The starting design was a helical minibinder of 90 residues that lay against a hydrophobic helix near the N-terminus of its target, the flagella basal body P-ring formation protein FlgA C-terminal domain-containing protein from Candidatus Pelagibacterales. None of the binders described here was made or assayed; their structures and binding effects are all predictions.

Target sequence, possibly one domain of the protein: MNILKAILNIFLSKESIFNNLEARMIMIDESNFNKTNLTLGNTFKVNENIKIKNFKEKIIIDNLTVVVTNNKGKIIGYITKNELTYS

Starting design: SKELEKLAKKIEKLMRKIAEKTGVAERAPLAVKLFKIGFEDTKREGGSEKKFLKDMIQVLKEVVRKKGGDKELLKELQEVEEEVDAAPNN

In silico complex, binder last:
Amino acid sequence: MNILKAILNIFLSKESIFNNLEARMIMIDESNFNKTNLTLGNTFKVNENIKIKNFKEKIIIDNLTVVVTNNKGKIIGYITKNELTYS
Amino acid sequence: SKELEKLAKKIEKLMRKIAEKTGVAERAPLAVKLFKIGFEDTKREGGSEKKFLKDMIQVLKEVVRKKGGDKELLKELQEVEEEVDAAPNN
């Protein structure tokens, strides 16, 4: 997804283009996330560039916290149900 | 460059102003976050910061034109575009 096209559609769309945004675009930065309740059993790892539509069911249906990694495998952020709402 | 980063912040302020005047103020935070990501991506990949800022200005002009064509906003966008063109690239 071209980021400038995504911005254009955010301003112009009556509906969110949310499903085609990338994980890194909506995540809470790693340094700002409360990790107290994270376990291996309640998380699901994704790459920073993966589209929301490819993992949102893990959050909505499976109630998992998504862990976002960069291309080197470093954790850079997190996505919960709260990040899936348009704000 | 420092001048282009200052101009990027001017663009962020215009994004908020445009969102407010076009009735989508609640969308401004996400739009600004994506703009910051795009600017940082451009720097990291060695791309042209000037081109990215100019392309973003064209996106904002399109938004304003499609949302009533507010001439004051279009003038502000043109002025920032001229500042971007004039900025040093060091």
């Amino acid at each position: 997804m071209n980021i400038l096209k995504a911005i254009l559609n955010i301003f112009l769309s009556k509906e969110s283009i949310f499903n085609n945004l990338e994980a890194r675009m909506i995540m809470i930065d790693e340094s700002n996330f409360n990790k107290t309740n994270l376990t291996l059993g309640n998380t699901f790892k994704v790459n920073e560039n993966i589209k929301i539509k490819n993992f949102k069911e893990k959050i909505i249906i499976d109630n998992l916290t998504v862990v976002v990694t960069n291309n080197k495998g470093k954790i850079i952020g997190y996505i919960t149900k709260n990040e899936l709402t348009y704000s | 460059s420092k001048e282009l980063e200052k101009l990027a912040k001017k663009i962020e302020k215009l994004m908020r102003k445009i969102a407010e005047k076009t009735g989508v103020a609640e969308r401004a935070p996400l739009a600004v976050k994506l703009f910051k990501i795009g600017f940082e991506d451009t720097k990291r990949e060695g791309g042209s910061e000037k081109k990215f800022l100019k392309d973003m200005i064209q996106v904002l002009k399109e938004v304003v034109r499609k949302k009533g064509g507010d001439k004051e906003l279009l003038k502000e966008l043109q002025e920032v575009e001229e500042e971007v063109d004039a900025a040093p690239n060091n």

The binder's second helix set Leu30, Ala31, Leu34 and Ile37 against a surface that included target Ile3, Ile7, Ile10, Phe11, Leu21 and Met25, while binder Arg27, Lys33 and Asp41 added polar contacts. Its third helix covered target Leu4, Leu8, Phe11 and Leu12, and its first helix also reached Phe11. Each trial was compared with the parent sequence, meaning the best design up to that point.

Trial 1 made the mutation Glu40→Lys in the second helix, where the glutamate had no lasting contact with the target. Predicted affinity was essentially unchanged, and the parent sequence was kept. The lysine found no partner either, which probably explains why reversing the charge mattered so little.

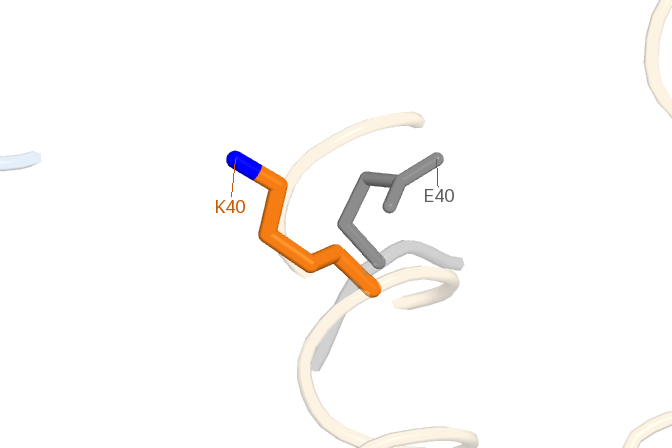
Glu40→Lys, with the old side chain gray and the new one orange; target residues, blue in the close-ups, are here too distant to be drawn. Throughout, dashed lines are the polar contacts of just the one model drawn; the text follows the consensus of the predictions, so the two can differ.

In trial 2, Pro29→Asp replaced another second-helix residue that did not engage the target. The variant scored about level with the parent sequence and was set aside. Asp29 also stayed free of the target, and a new contact elsewhere, between binder Phe52 and target Ile3, brought no evident benefit.

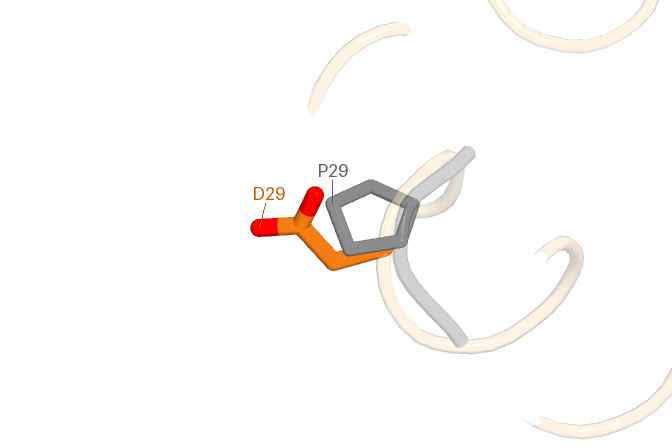
Pro29→Asp, with no target residue near enough to be drawn.

Trial 3, Ala31→Ile, enlarged a small side chain that rested on target Phe11. Predicted binding was neither stronger nor weaker, and alanine stayed. The isoleucine reached target Ile10 as well as Phe11, but binder Met15 lost its contact with Phe11, so the gain and loss may have cancelled.

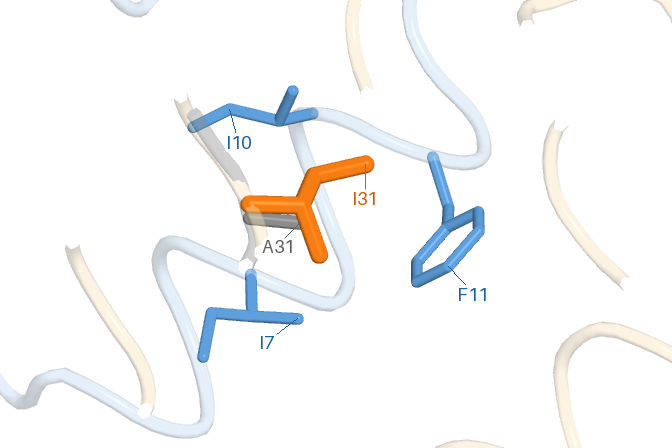
Ala31→Ile beside target Ile7, Ile10 and Phe11.

Trial 4 combined Val24→Ile with Arg27→Tyr. The valine, in a loop, grazed target Phe11; the arginine lay against target Ile10 and Ser13 and hydrogen-bonded to the Ile10 backbone. The pair left predicted affinity about the same and was not retained. Ile24 met target Ile10 and Phe11, while Tyr27 gave up the hydrogen bond and lay against target Ile10, Ile17 and Tyr86. Added nonpolar contact may have compensated for the lost bond.

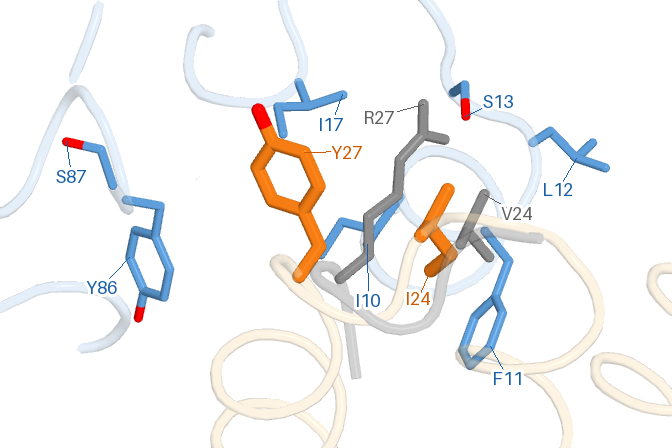
Arg27→Tyr and Val24→Ile among target residues including Ile10, Phe11, Ser13, Ile17 and Tyr86.

Ala19→Asn and Lys33→Gln made up trial 5. Ala19, in the first helix, lightly touched target Phe11, and Lys33 donated a hydrogen bond to the backbone of target Met27. The variant scored below the parent sequence and was dropped. It could not be placed reliably on the target, so no contacts were available to explain the decline or assign it to either mutation.

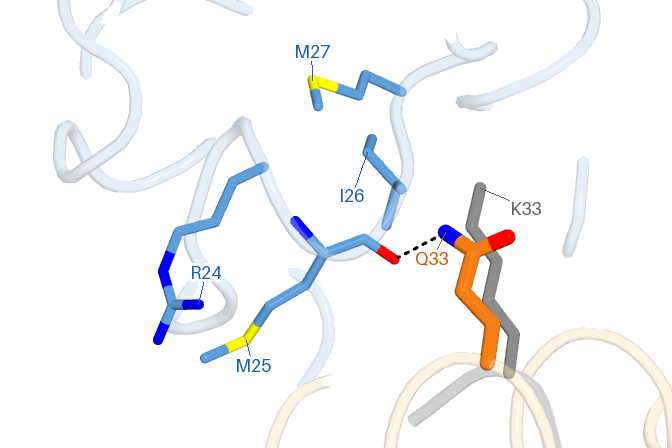
Lys33→Gln with target Arg24, Met25, Ile26 and Met27.

Trial 6 introduced Gly47→Leu in a loop that had no persistent contact with the target. Predicted affinity held steady, and glycine was retained. Binder Phe52 picked up target Ile3, but the leucine itself remained outside the interface, where its hydrophobic surface presumably had little to offer.

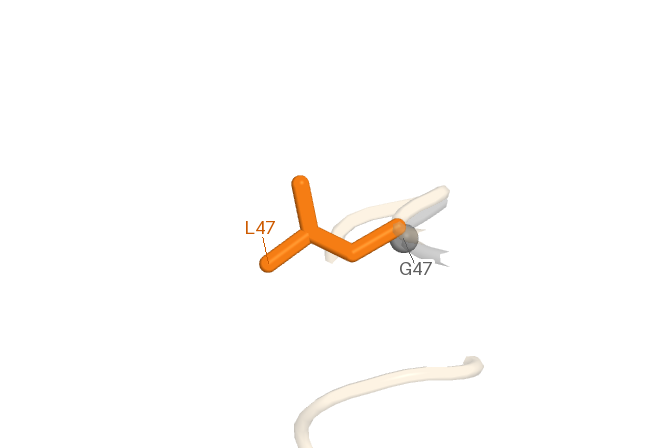
Gly47→Leu, with no target residue within drawing range.

In trial 7, Asp55→Thr altered a third-helix residue that leaned on target Leu4. The mutation was predicted neither to stabilize nor to destabilize the complex, and was not kept. Threonine touched the same leucine, suggesting that this contact did not depend on a negative charge.

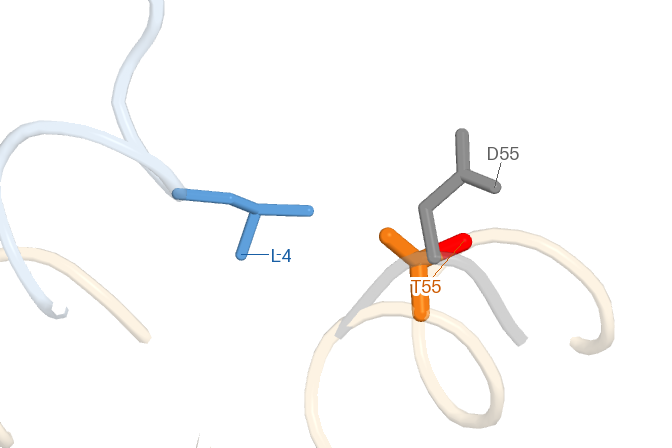
Asp55→Thr next to target Leu4.

Trial 8 paired Asp41→Trp with Asp55→Glu. The first aspartate formed a salt bridge with target Arg24, and the second touched target Leu4. Predicted binding was about as strong as before, so the parent sequence stood. Trp41 lay against target Ile3 and Arg24, and Glu55 stayed on Leu4. Binder Leu30 exchanged target Tyr86 for Phe18, and binder Lys33 lost its hydrogen bond. Either the lost polar interactions were worth little, or the new packing made up for them.

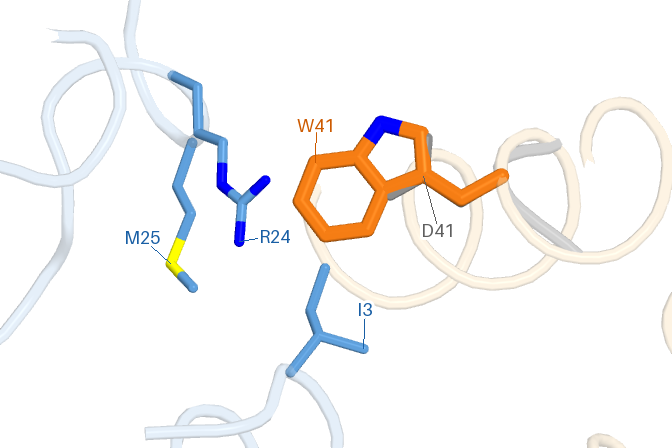
Asp41→Trp with target Ile3, Arg24 and Met25, the old binder superimposed on the new pose.

Trial 9, Ile18→Phe, placed an aromatic ring at a first-helix position in contact with target Phe11. It scored on a par with the parent sequence and went no further. Phe18 kept the same partner, while binder Phe52 gained target Ile3 and binder Val63 gained target Leu8. Either hydrophobic side chain seemed adequate at position 18.

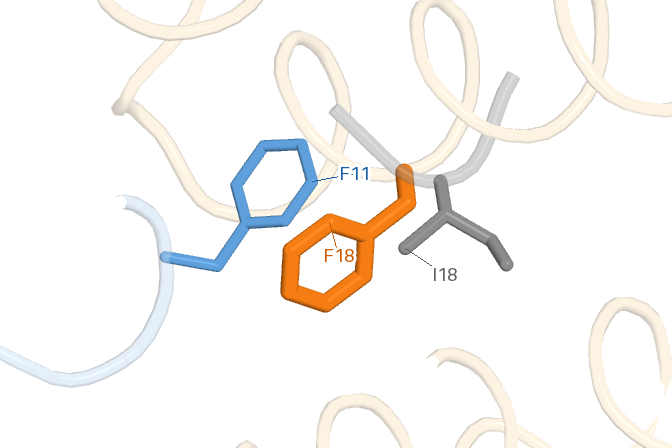
Ile18→Phe beside target Phe11.

In trial 10, Ile37→Lys changed a second-helix residue that sat against target Ile3, Arg24 and Met25. Predicted affinity increased, and the variant became the parent sequence. Lys37 kept Ile3 and Met25 and reached target Met27. Binder Pro29, Leu30 and Leu34 gained target Ser87, Phe18 and Leu21, respectively, although the binder's Lys33 hydrogen bond and Asp41 salt bridge disappeared. Lysine's flexible hydrocarbon stem can cover nonpolar surface while its charge stays hydrated, and this may have let the helix settle more favorably.

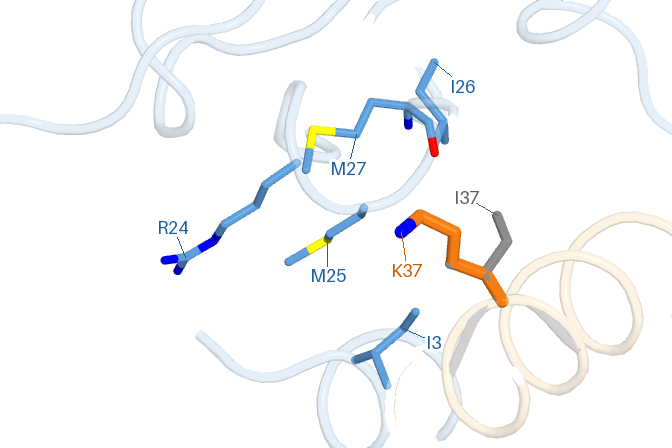
Ile37→Lys with target Ile3, Arg24, Met25, Ile26 and Met27, the old binder superimposed on the new pose.

Trial 11 made Glu82→Lys in the fourth helix, at a position clear of the target. There was no appreciable change in predicted binding, and the mutation was left behind. The lysine was equally uninvolved, so its charge probably had nothing nearby on the target to act upon.

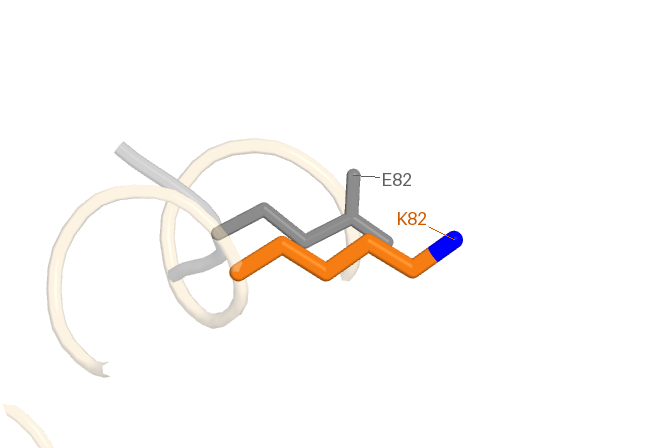
Glu82→Lys, with no target residue close enough to appear.

Trial 12 joined Leu34→His to Met56→Glu. Leu34 nestled among target Ile3, Ile7, Ile10, Leu21 and Met25, while Met56, in the third helix, covered target Leu4 and Ile7. The pair was predicted to destabilize the complex greatly and was rejected. No dependable binding geometry emerged. Burying a polar ring and a carboxylate among hydrophobic residues would carry a heavy desolvation cost, a plausible cause, although the share of each mutation was unknown.

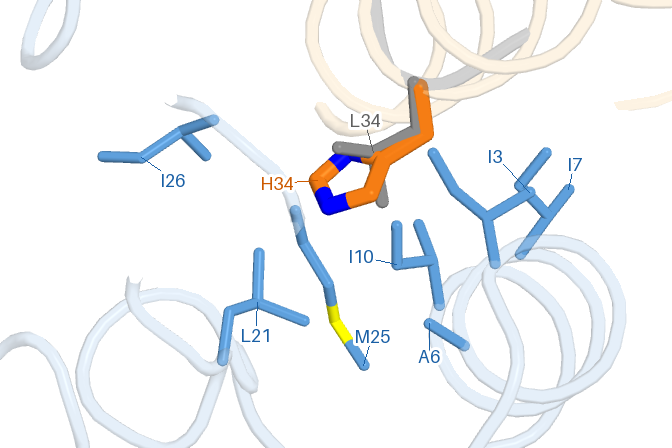
Leu34→His, overlaid on the parent's pose, with target Ile3, Ala6, Ile7, Ile10, Leu21, Met25 and Ile26.

Trial 13 brought together Ala19→Lys, at the fringe of target Phe11, and Met56→Asn, over target Leu4 and Ile7. Predicted binding was much weaker, and neither mutation was kept. Lys19 only brushed target Phe11 and Ser87, and Asn56 retained Leu4 but lost Ile7. Binder Arg27 left its hydrogen bonds to the backbone of target Ile10 and Ser13, forming a salt bridge with target Glu15 instead. A short polar residue probably suited position 56 poorly, but Lys19 and the displaced arginine could also have contributed.

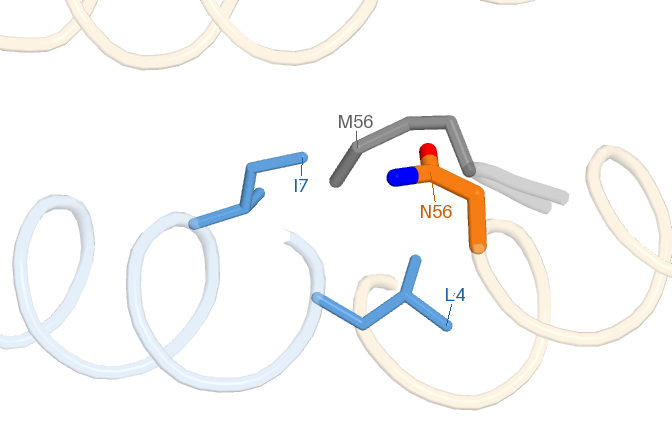
Met56→Asn with target Leu4 and Ile7.

In trial 14, Lys33→Ser shortened a side chain that by then only skimmed target Asn82, Glu83, Thr85 and Tyr86. Predicted affinity decreased, so lysine remained. Ser33 rested on Tyr86, and binder Lys37 gained a salt bridge with target Asp29 as binder Arg44 ceased to lie against that residue. These contacts did not readily explain the decline.

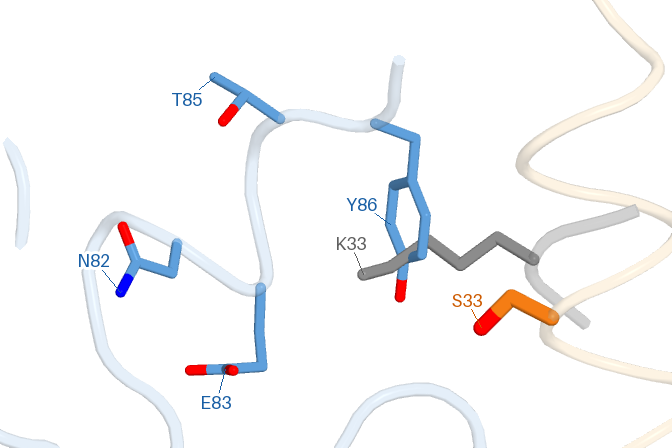
Lys33→Ser near target Asn82, Glu83, Thr85 and Tyr86.

Trial 15 made two third-helix mutations, Met56→Leu and Val59→Phe. The methionine touched target Leu4 and Ile7, and the valine touched target Leu8. Together the mutations were predicted to stabilize the complex, and both entered the parent sequence. Leu56 preserved the methionine's partners, while Phe59 spread across target Leu4, Lys5 and Leu8. Binder Lys33 gained target Ile26, binder Leu34 gained target Ala6, and binder Asp55 lost Leu4. Broader hydrophobic coverage of the target helix was the likely advantage, though neither mutation was tried alone.

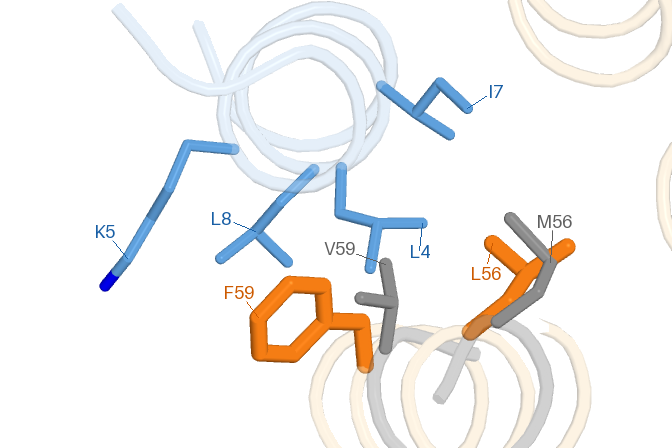
Val59→Phe and Met56→Leu against target Leu4, Lys5, Ile7 and Leu8.

Trial 16, Asp41→Glu, added a methylene group to a residue that no longer held any regular contact with the target. The variant scored above the parent sequence and replaced it. Glu41 made only glancing contact with target Arg24. Elsewhere, binder Lys37 formed a salt bridge with target Asp29 and binder Lys33 settled on target Tyr86, while binder Pro29 and Arg44 lost their packing against target Ser87 and Asp29, respectively. The benefit may have been indirect, but the new salt bridge was not a sufficient explanation, since it had also appeared with Lys33→Ser.

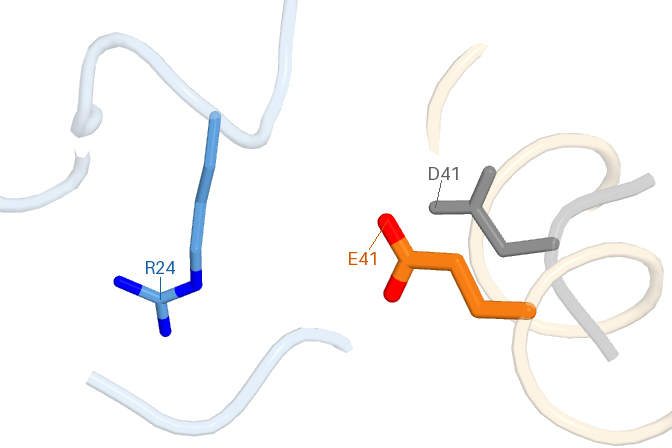
Asp41→Glu beside target Arg24.

In trial 17, Phe52→Gln exchanged a third-helix ring that lay on target Leu4 for an amide. Predicted affinity decreased sharply, and phenylalanine was retained. Gln52 still touched Leu4, though binder Leu34 lost target Ile3. So modest a change in contacts hardly accounted for the size of the effect; the ring may have shielded Leu4 better or supported the binder's own fold.

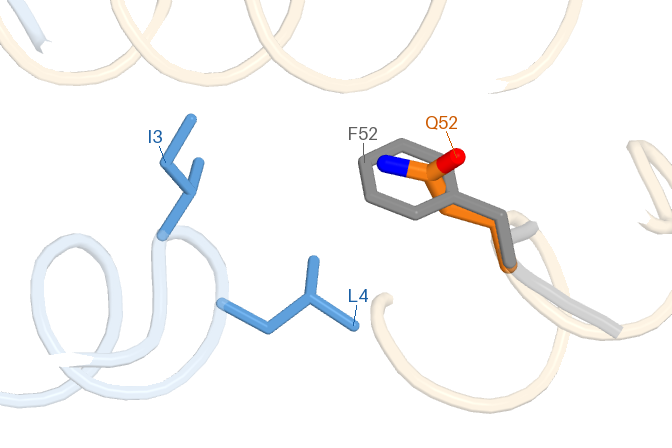
Phe52→Gln with target Ile3 and Leu4.

Trial 18 made Arg27→Met, where the arginine lay on target Ile10 and hydrogen-bonded to the backbone of target Ile10, Ser13 and Lys14. The variant scored far below the parent sequence and was discarded. Methionine kept the nonpolar contact with Ile10 but could not donate those bonds, and binder Lys66 and Lys67 came away from target Leu12. The arginine probably anchored the backbone where the target helix gave way to a loop. Tyrosine had been tolerated here, but in an earlier parent, alongside Val24→Ile, and with extra packing that may have compensated.

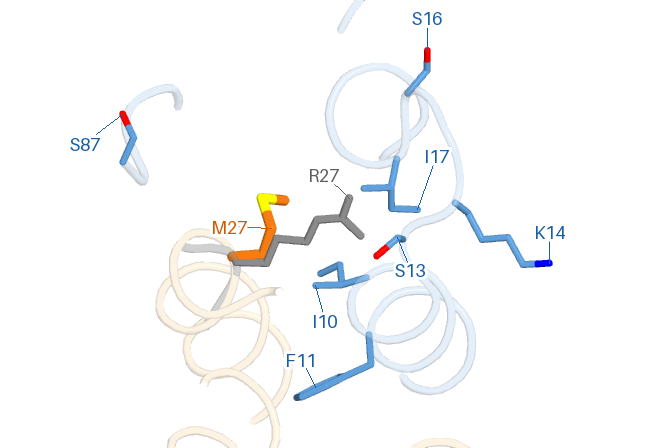
Arg27→Met among target residues including Ile10, Phe11, Ser13 and Lys14.

The best design overall was the one from trial 16, carrying Ile37→Lys, Asp41→Glu, Met56→Leu and Val59→Phe. Its predicted binding was much stronger than that of the starting design, and its interface was modelled with confidence.

Final design: SKELEKLAKKIEKLMRKIAEKTGVAERAPLAVKLFKKGFEETKREGGSEKKFLKDLIQFLKEVVRKKGGDKELLKELQEVEEEVDAAPNN

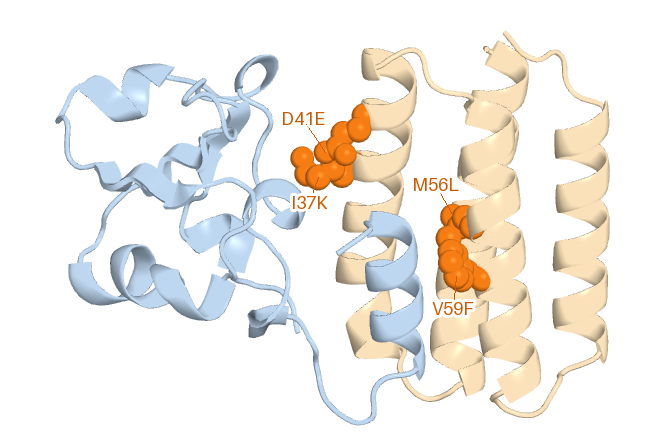
The whole final complex, with the target pale blue, the binder pale orange, and the side chains that differ from the start shown as orange spheres.

Against this target, the predictions favored a continuous hydrophobic face over the N-terminal helix. Binder Phe52, Leu56 and Phe59 together covered target Leu4, Ile7 and Leu8, and binder Leu30 and Leu34 linked that helix to target Phe18 and Leu21. Binder Met15, Ile18, Val24, Ala31, Leu60 and Val63 surrounded target Phe11, where extra bulk brought no clear gain.

At the borders, the predictions favored long, charged side chains on the binder: arginine at 27 to hydrogen-bond to the target backbone, lysine at 33 beside target Ile26 and Tyr86, lysine at 37 to cross target Met25 and Met27 and pair with Asp29, and glutamate at 41 near target Arg24. Mutations outside the interface made little difference. The changes to avoid were a polar residue in place of binder Phe52, shortening Lys33 to serine, and removing the Arg27 hydrogen bonds without compensation. On the less certain evidence of paired mutations, the predictions also favored keeping polar or charged side chains out of binder positions 19, 34 and 56.